Mutations in a minibinder against a serine/threonine protein kinase

The target is a serine/threonine protein kinase from the Terrabacteria group, possibly a single domain of it.

Target sequence: MADIQCPSCGLLHPDLGLPRPKGLLASGECYAASSQILSAFYLPALVSKRQYVVDAYACTHPDDTTRLGVQTTALCLMTLQLYMECGQAVAEGSAMHREMMQSRPDFFTPLARPPLGHLPTFQIFEGVLDTERGRLAREWAEQVWQAWSPHHAQVRAWNLRLVPHRVSS

Starting binder, 66 residues: DDDLEWMFDNLEFELNDVESVADLIKRHLEKGEPGSESIQIQIDELIKDLDHLLNRIDQIIEYLKQ

Predicted starting complex, target first:
């Protein structure tokens, strides 16, 4: 039985025929494995930090062929910018997305995928203690944000337009 | 109608998020671990996400009434 690769991150896995997630360029098997890692964040000490994982995964599996994919990449990069550059708490990441979605997304444009192959995968969370998961999630999300540096100016402009109160806080 | 299209785009994004949390709960129950603290937190988050989804639907309904 030959393994196949996730089209974005290159994760090797058996071909189980799992359906691909909507809005992400990911194999179904990669998404299922990442979801198992994400489930470990649903504990009182970790649930506030799950958006690091959600946003980092989305931004390492961008799908620029669908409206949902373009929007997902834009919104998840926008929250990364707020966490990393604007002091915004990751615990409020879902609320930030909802605020951003009070406006029309029709000005979001597909962003050219930067080199992402050097980034660690969600496998960095395998076998780690609960006390380390939050730190690793933040570090992974930070590396993802830095990998998107060619588009930082565009993402900053989107946040300034849509959530200016979060930028200047 | 461009306004309606973006409203459905936003609804699809939030629906996808709800489906993701529901999938986590389904996998947890299939492993036979009901009543765990983790699944209770997942259910609490799903309820919040559903409430926000319903608010998005109300926004669309109000737009259609004009």
């Amino acid at each position: 039985m030959a393994d196949i690769q996730c089209p974005s991150c290159g994760l090797l896995h058996p071909d189980l025929g799992l359906p691909r997630p909507k809005g992400l360029l990911a194999s179904g098997e990669c998404y299922a494995a990442s979801s198992q890692i994400l489930s470990a964040f649903y504990l009182p000490a970790l649930v506030s930090k799950r958006q690091y994982v959600v946003d980092a995964y989305a931004c390492t599996h961008p799908d620029d062929t669908t409206r949902l994919g373009v929007q997902t990449t834009a919104l998840c990069l926008m929250t990364l910018q707020l966490y990393m550059e604007c002091g915004q708490a990751v615990a409020e990441g879902s609320a930030m997305h909802r605020e951003m979605m009070q406006s029309r997304p029709d000005f979001f444009t597909p962003l050219a995928r930067p080199p992402l192959g050097h980034l660690p995968t969600f496998q960095i969370f395998e076998g780690v203690l609960d006390t380390e998961r939050g730190r690793l999630a933040r570090e992974w999300a930070e590396q993802v944000w830095q990998a998107w540096s060619p588009h930082h100016a565009q993402v900053r402009a989107w946040n300034l337009r849509l959530v200016p109160h979060r930028v200047s806080s | 109608d461009d306004d309606l299209e973006w409203m459905f785009d936003n609804l699809e994004f939030e629906l996808n998020d709800v489906e993701s949390v529901a999938d986590l709960i389904k996998r947890h129950l299939e492993k036979g671990e009901p009543g765990s603290e983790s699944i209770q937190i997942q259910i609490d988050e799903l309820i919040k996400d559903l409430d926000h989804l319903l608010n998005r639907i109300d926004q669309i309904i109000e737009y259609l009434k004009q």

All structures and outcomes below are computed, and none has been confirmed by experiment.

The first round mutates binder serine 20, which hydrogen-bonds to target Tyr31, to proline. The variant is predicted to bind worse, so the starting design remains the current lead. Proline rests against target Ser35 but loses the hydrogen bond and probably strains the first helix.

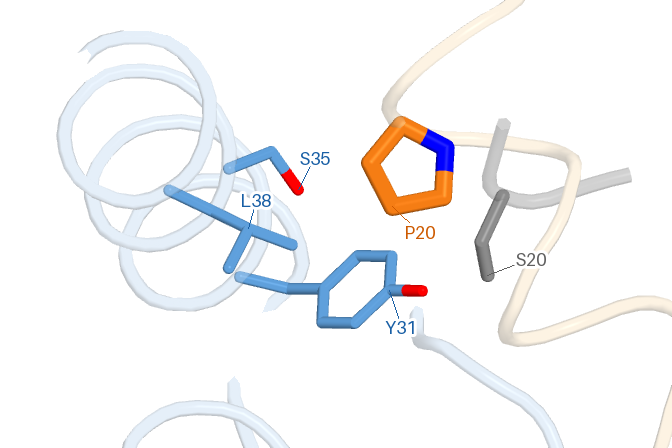
Serine 20 to proline near target Tyr31, Ser35 and Leu38, with the old side chain gray, the new one orange and target residues blue. Each close-up shows one of several predicted models, with close polar atoms joined by dashes; the discussion ignores those that don't recur across predictions.

Round 2 changes binder glutamine 42 to tyrosine and arginine 56 to tyrosine. The glutamine lies against target Tyr42, and the arginine hydrogen-bonds to the backbone of target Met101. Modelled binding drops sharply, and both are discarded. The complex cannot be placed reliably, leaving the cause unknown.

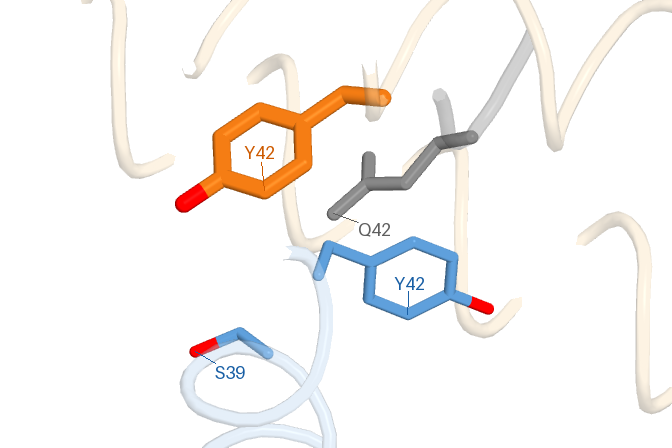
Glutamine 42 to tyrosine near target Ser39 and Tyr42.

Round 3 mutates glycine 35, a binder loop residue without stable target contact, to asparagine. Predicted affinity rises, and this variant becomes the current lead. Asparagine only grazes target Leu43, so the gain may instead come from a less flexible loop.

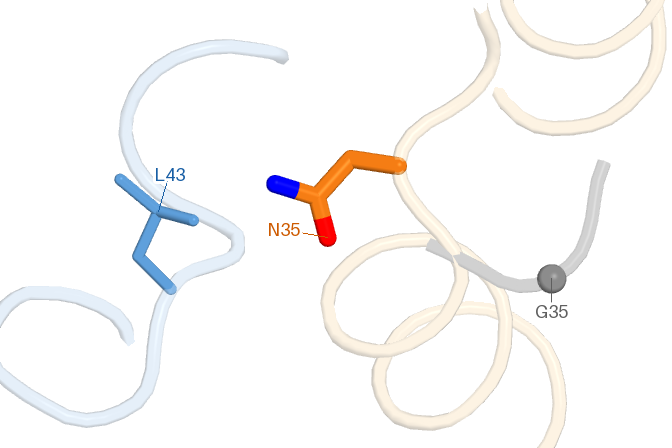
Glycine 35 to asparagine near target Leu43, with the old binder overlaid on the new pose.

Round 4 changes binder glutamate 5 to aspartate and glutamate 14 to glycine. The former makes a salt bridge with target Arg67, and the latter touches target Met101. The pair compromises computed affinity and is dropped. Neither replacement holds a contact; aspartate may be too short, and glycine may loosen the helix.

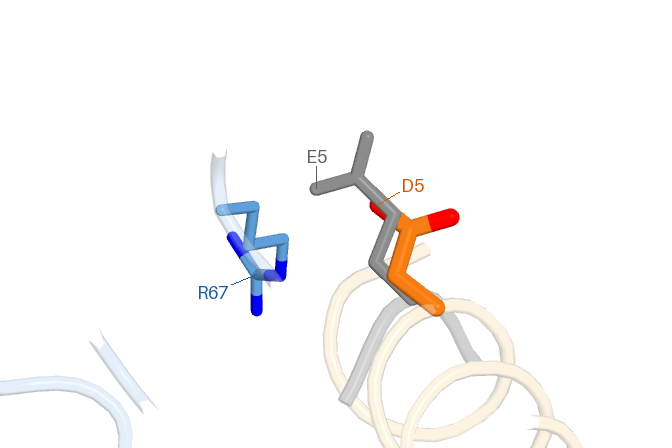
Glutamate 5 to aspartate near target Arg67.

Round 5 changes binder glutamate 45 to leucine and lysine 48 to tyrosine. The glutamate contacts target Tyr42 and forms a salt bridge with Arg50, while the lysine skims target Arg98. Together the mutations severely impair predicted binding and are rejected. Leucine keeps both neighbours without the salt bridge, tyrosine stays peripheral, and binder Asn10 loses its hydrogen bonds to target Gln71 and Met101. No single cause stands out.

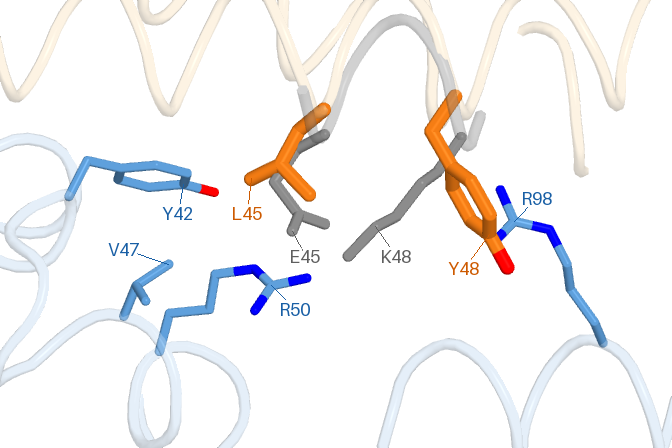
Glutamate 45 to leucine and lysine 48 to tyrosine near target Tyr42, Val47, Arg50 and Arg98.

Round 6 changes binder aspartate 2 to proline and arginine 56 to threonine. These residues respectively pair with target Arg104 and hydrogen-bond to the target's Met101 backbone. The result is a much weaker binder in the model, and the current lead stands. Neither replacement keeps a steady contact, which may leave this end of the interface poorly anchored.

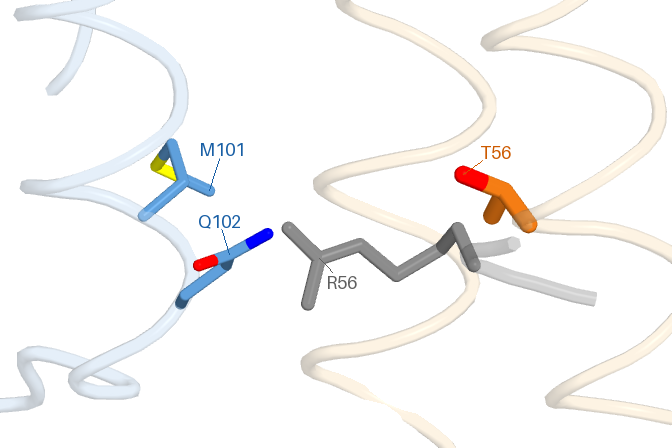
Arginine 56 to threonine near target Met101 and Gln102.

Round 7 changes binder leucine 24 to valine and serine 36 to lysine. The leucine sits against target Ser35, Leu38 and Tyr42, whereas the serine has no stable partner. The variant is predicted to bind better and becomes the current lead. Valine adds target Ser39, binder Asp23 gains contacts with target Tyr31 and Ser35, and lysine stays off the target. The smaller valine may let the helix settle closer, although its contribution is not isolated.

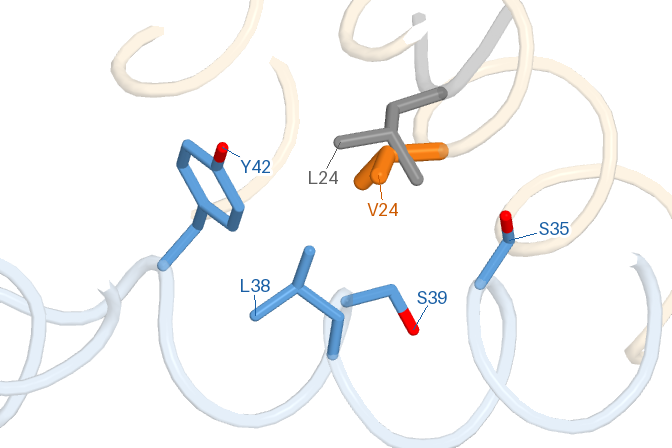
Leucine 24 to valine near target Ser35, Leu38, Ser39 and Tyr42.

Round 8 mutates binder aspartate 3, a salt-bridge partner of target Arg104, to lysine. Modelled binding barely moves, and the mutation is not kept. Lysine finds no lasting contact, suggesting that this terminal salt bridge is dispensable.

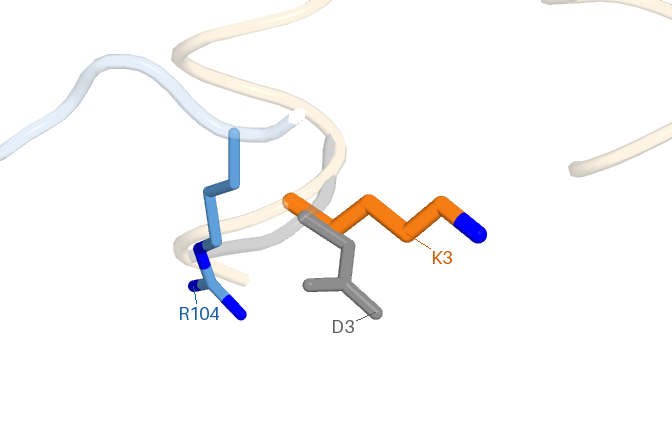
Aspartate 3 to lysine near target Arg104.

Round 9 mutates binder arginine 27, which lies along target Ala32, Ser35 and Gln36, to isoleucine. Predicted affinity falls, so arginine stays. Isoleucine misses Ala32, and binder Ser20 and Asp23 lose their hold on target Tyr31 and Ser35. A short, branched side chain may fit this surface poorly.

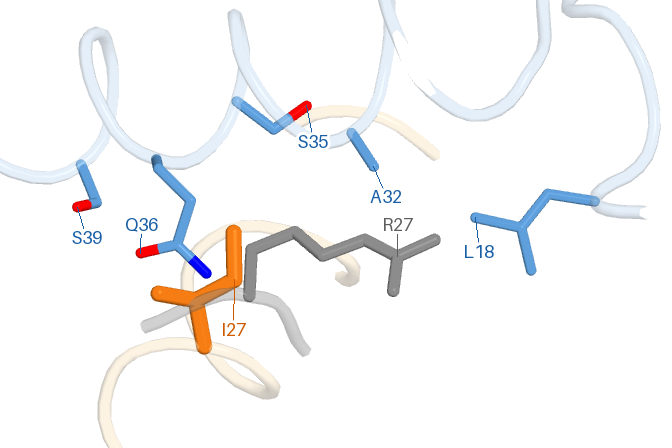
Arginine 27 to isoleucine near target Ala32, Ser35 and Gln36.

Round 10 changes binder asparagine 16 to aspartate and serine 38 to lysine. They hydrogen-bond to the target backbone at Lys22 and Tyr42, respectively. The pair lowers computed affinity and is discarded. Aspartate only brushes target Lys22 and Leu68, while lysine lies against target Ala40, Tyr42 and Leu43. That packing apparently fails to replace the two lost hydrogen bonds.

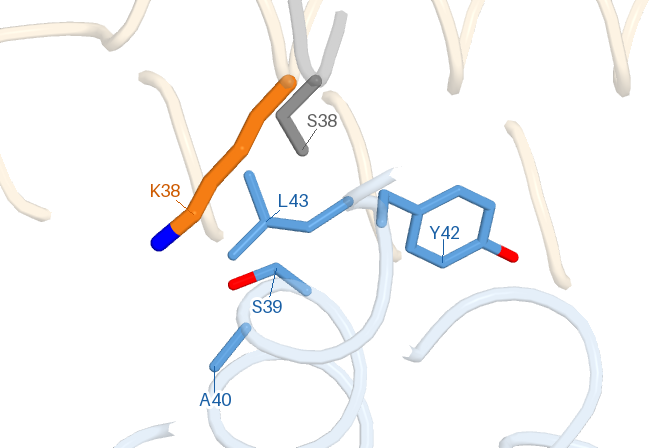
Serine 38 to lysine near target Ala40, Tyr42 and Leu43.

Round 11 changes binder aspartate 23 to alanine and lysine 31 to glutamate. The aspartate touches target Tyr31 and hydrogen-bonds to Ser35, and the lysine rests on target Gln36. The mutations impair predicted binding and are not retained. Glutamate gains a hydrogen bond to Gln36, but alanine scarcely reaches its partners. Either the truncation or the charge reversal could be responsible.

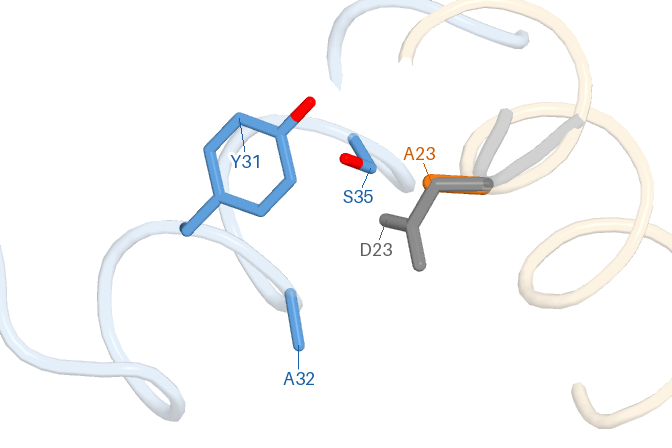
Aspartate 23 to alanine near target Tyr31 and Ser35.

Round 12 mutates only binder lysine 31, the neighbour of target Gln36, to aspartate. The model gives a weaker binder, so lysine stays. Aspartate hardly reaches Gln36, and binder Asp23 slips off target Tyr31. With the preceding round, this suggests that an acid suits the position poorly.

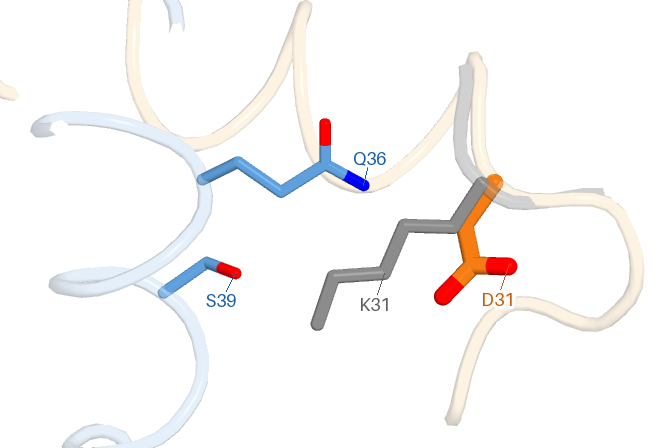
Lysine 31 to aspartate near target Gln36 and Ser39.

Round 13 combines binder arginine 27 to isoleucine with serine 38 to arginine. The original residues cover target Ala32, Ser35 and Gln36 and bond to the target's Tyr42 backbone, respectively. The variant is expected to bind worse and is dropped. Isoleucine again misses Ala32, while the new arginine bonds to the backbone of target Ser39 instead. Since isoleucine is unfavorable alone, the effect at position 38 is uncertain.

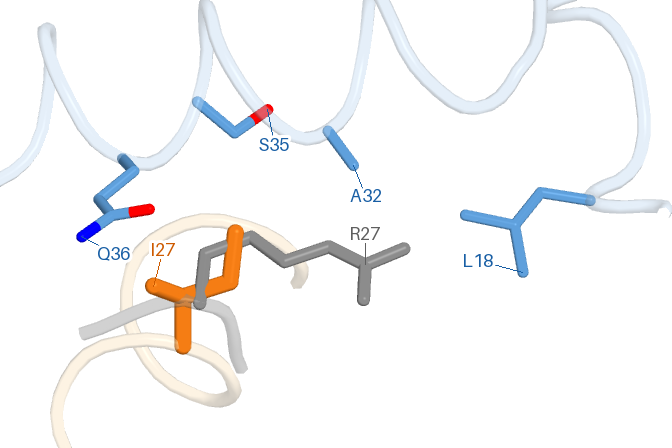
Arginine 27 to isoleucine near target Leu18, Ala32, Ser35 and Gln36.

Round 14 changes binder aspartate 9 to asparagine and glutamate 45 to tryptophan. They form salt bridges with target Arg67 and Arg50, respectively, and the glutamate also touches target Tyr42. Modelled binding stays about level, and the current lead is retained. Asparagine hydrogen-bonds to target Gln71 and the Leu68 backbone, and tryptophan covers target Tyr42, Val47 and Arg50. These contacts may offset the lost charge pairs.

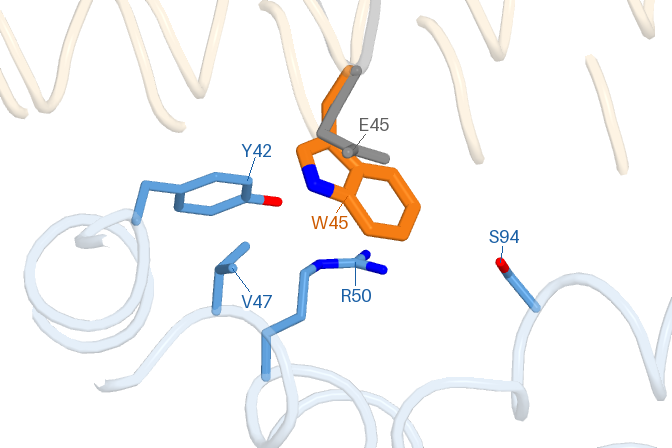
Glutamate 45 to tryptophan near target Tyr42, Val47 and Arg50.

Round 15 changes binder aspartate 3 to phenylalanine and arginine 27 to glutamate. The aspartate pairs with target Arg104, and the arginine spans target Ala32, Ser35 and Gln36. Predicted affinity holds roughly steady, and neither mutation is adopted. Phenylalanine has no stable contact, but glutamate keeps the arginine's neighbours, suggesting that shape matters more than charge at position 27.

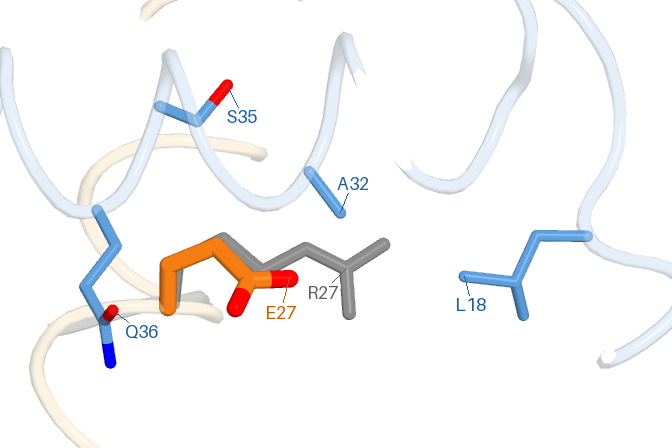
Arginine 27 to glutamate near target Ala32, Ser35 and Gln36.

Round 16 changes binder aspartate 9, paired with target Arg67, to glutamate, and arginine 27, on target Ala32, Ser35 and Gln36, to tryptophan. Computed affinity is essentially conserved, and the current lead stands. Glutamate preserves the salt bridge, while tryptophan keeps the old contacts and adds target Leu18 and a backbone hydrogen bond with Gln36. Binder Asn10 and Glu12 lose interactions, possibly cancelling any gain.

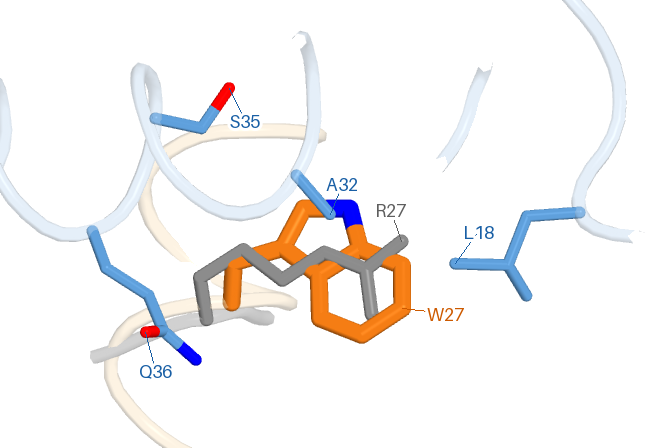
Arginine 27 to tryptophan near target Leu18, Ala32, Ser35 and Gln36.

Round 17 changes binder phenylalanine 13 to leucine and serine 20 to glutamate. The phenylalanine contacts target Leu68, Gln71, Thr72, Leu75 and Met101, and the serine hydrogen-bonds to target Tyr31. The pair improves predicted binding and is kept. Leucine retains the hydrophobic Leu68, Leu75 and Met101, and glutamate reaches target Leu38 and Val54. Binder Asn10 loses its hydrogen bonds to target Gln71 and the Met101 backbone, which binder Asp9 and Trp6 respectively take over. The helix may seat better, but neither mutation can be credited alone.

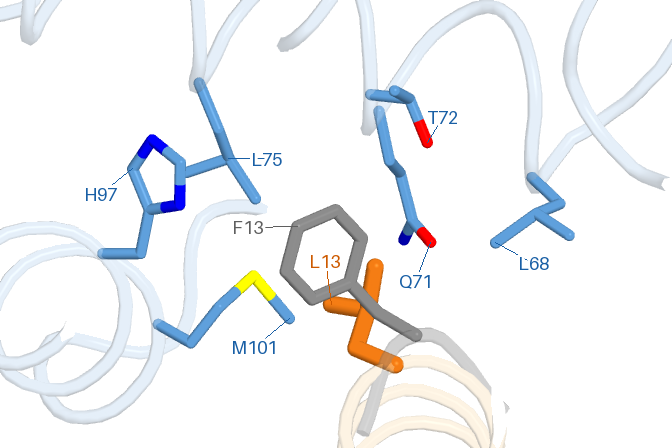
Phenylalanine 13 to leucine near target Leu68, Gln71, Thr72, Leu75 and Met101.

This variant is the best overall, with a confidently modelled interface and far better predicted binding than the start. It carries Leu13, Glu20, Val24, Asn35 and Lys36.

Final binder: DDDLEWMFDNLELELNDVEEVADVIKRHLEKGEPNKESIQIQIDELIKDLDHLLNRIDQIIEYLKQ

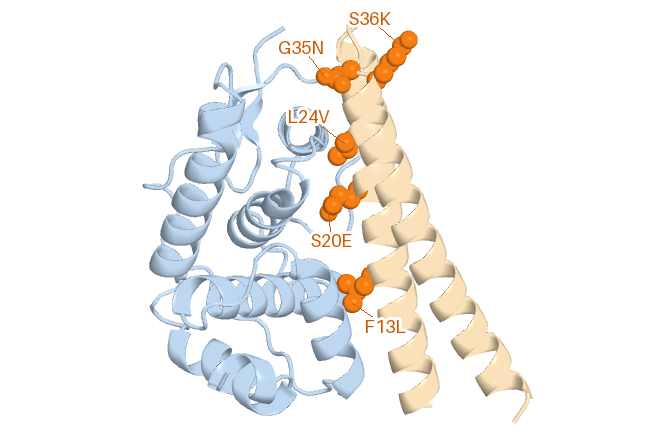
The final complex, with the target pale blue, the binder pale orange and mutated side chains as orange spheres.

The predictions favor a binder with modest aliphatic side chains at positions 13 and 24, the former on target Leu68, Leu75 and Met101 and the latter on target Leu38 and Tyr42. Binder Trp6 covers target Met101 and Arg104, Ile41 fits against target Tyr42 to Val47, and Glu20 reaches target Val54. Acids at binder positions 5, 9, 14, 17 and 45 meet target Arg67, Arg98 and Arg50, although those at 9 and 45 appear jointly replaceable by residues making other contacts.

The model also favors asparagine at binder position 35, lysine at 31 and a side chain at 27 that reaches target Ala32, while position 3 is tolerant. It disfavors proline at 20, isoleucine at 27 and acids at 31. Paired mutations further caution against long basic residues at 38, replacing Arg56, and combining Leu45 with Tyr48.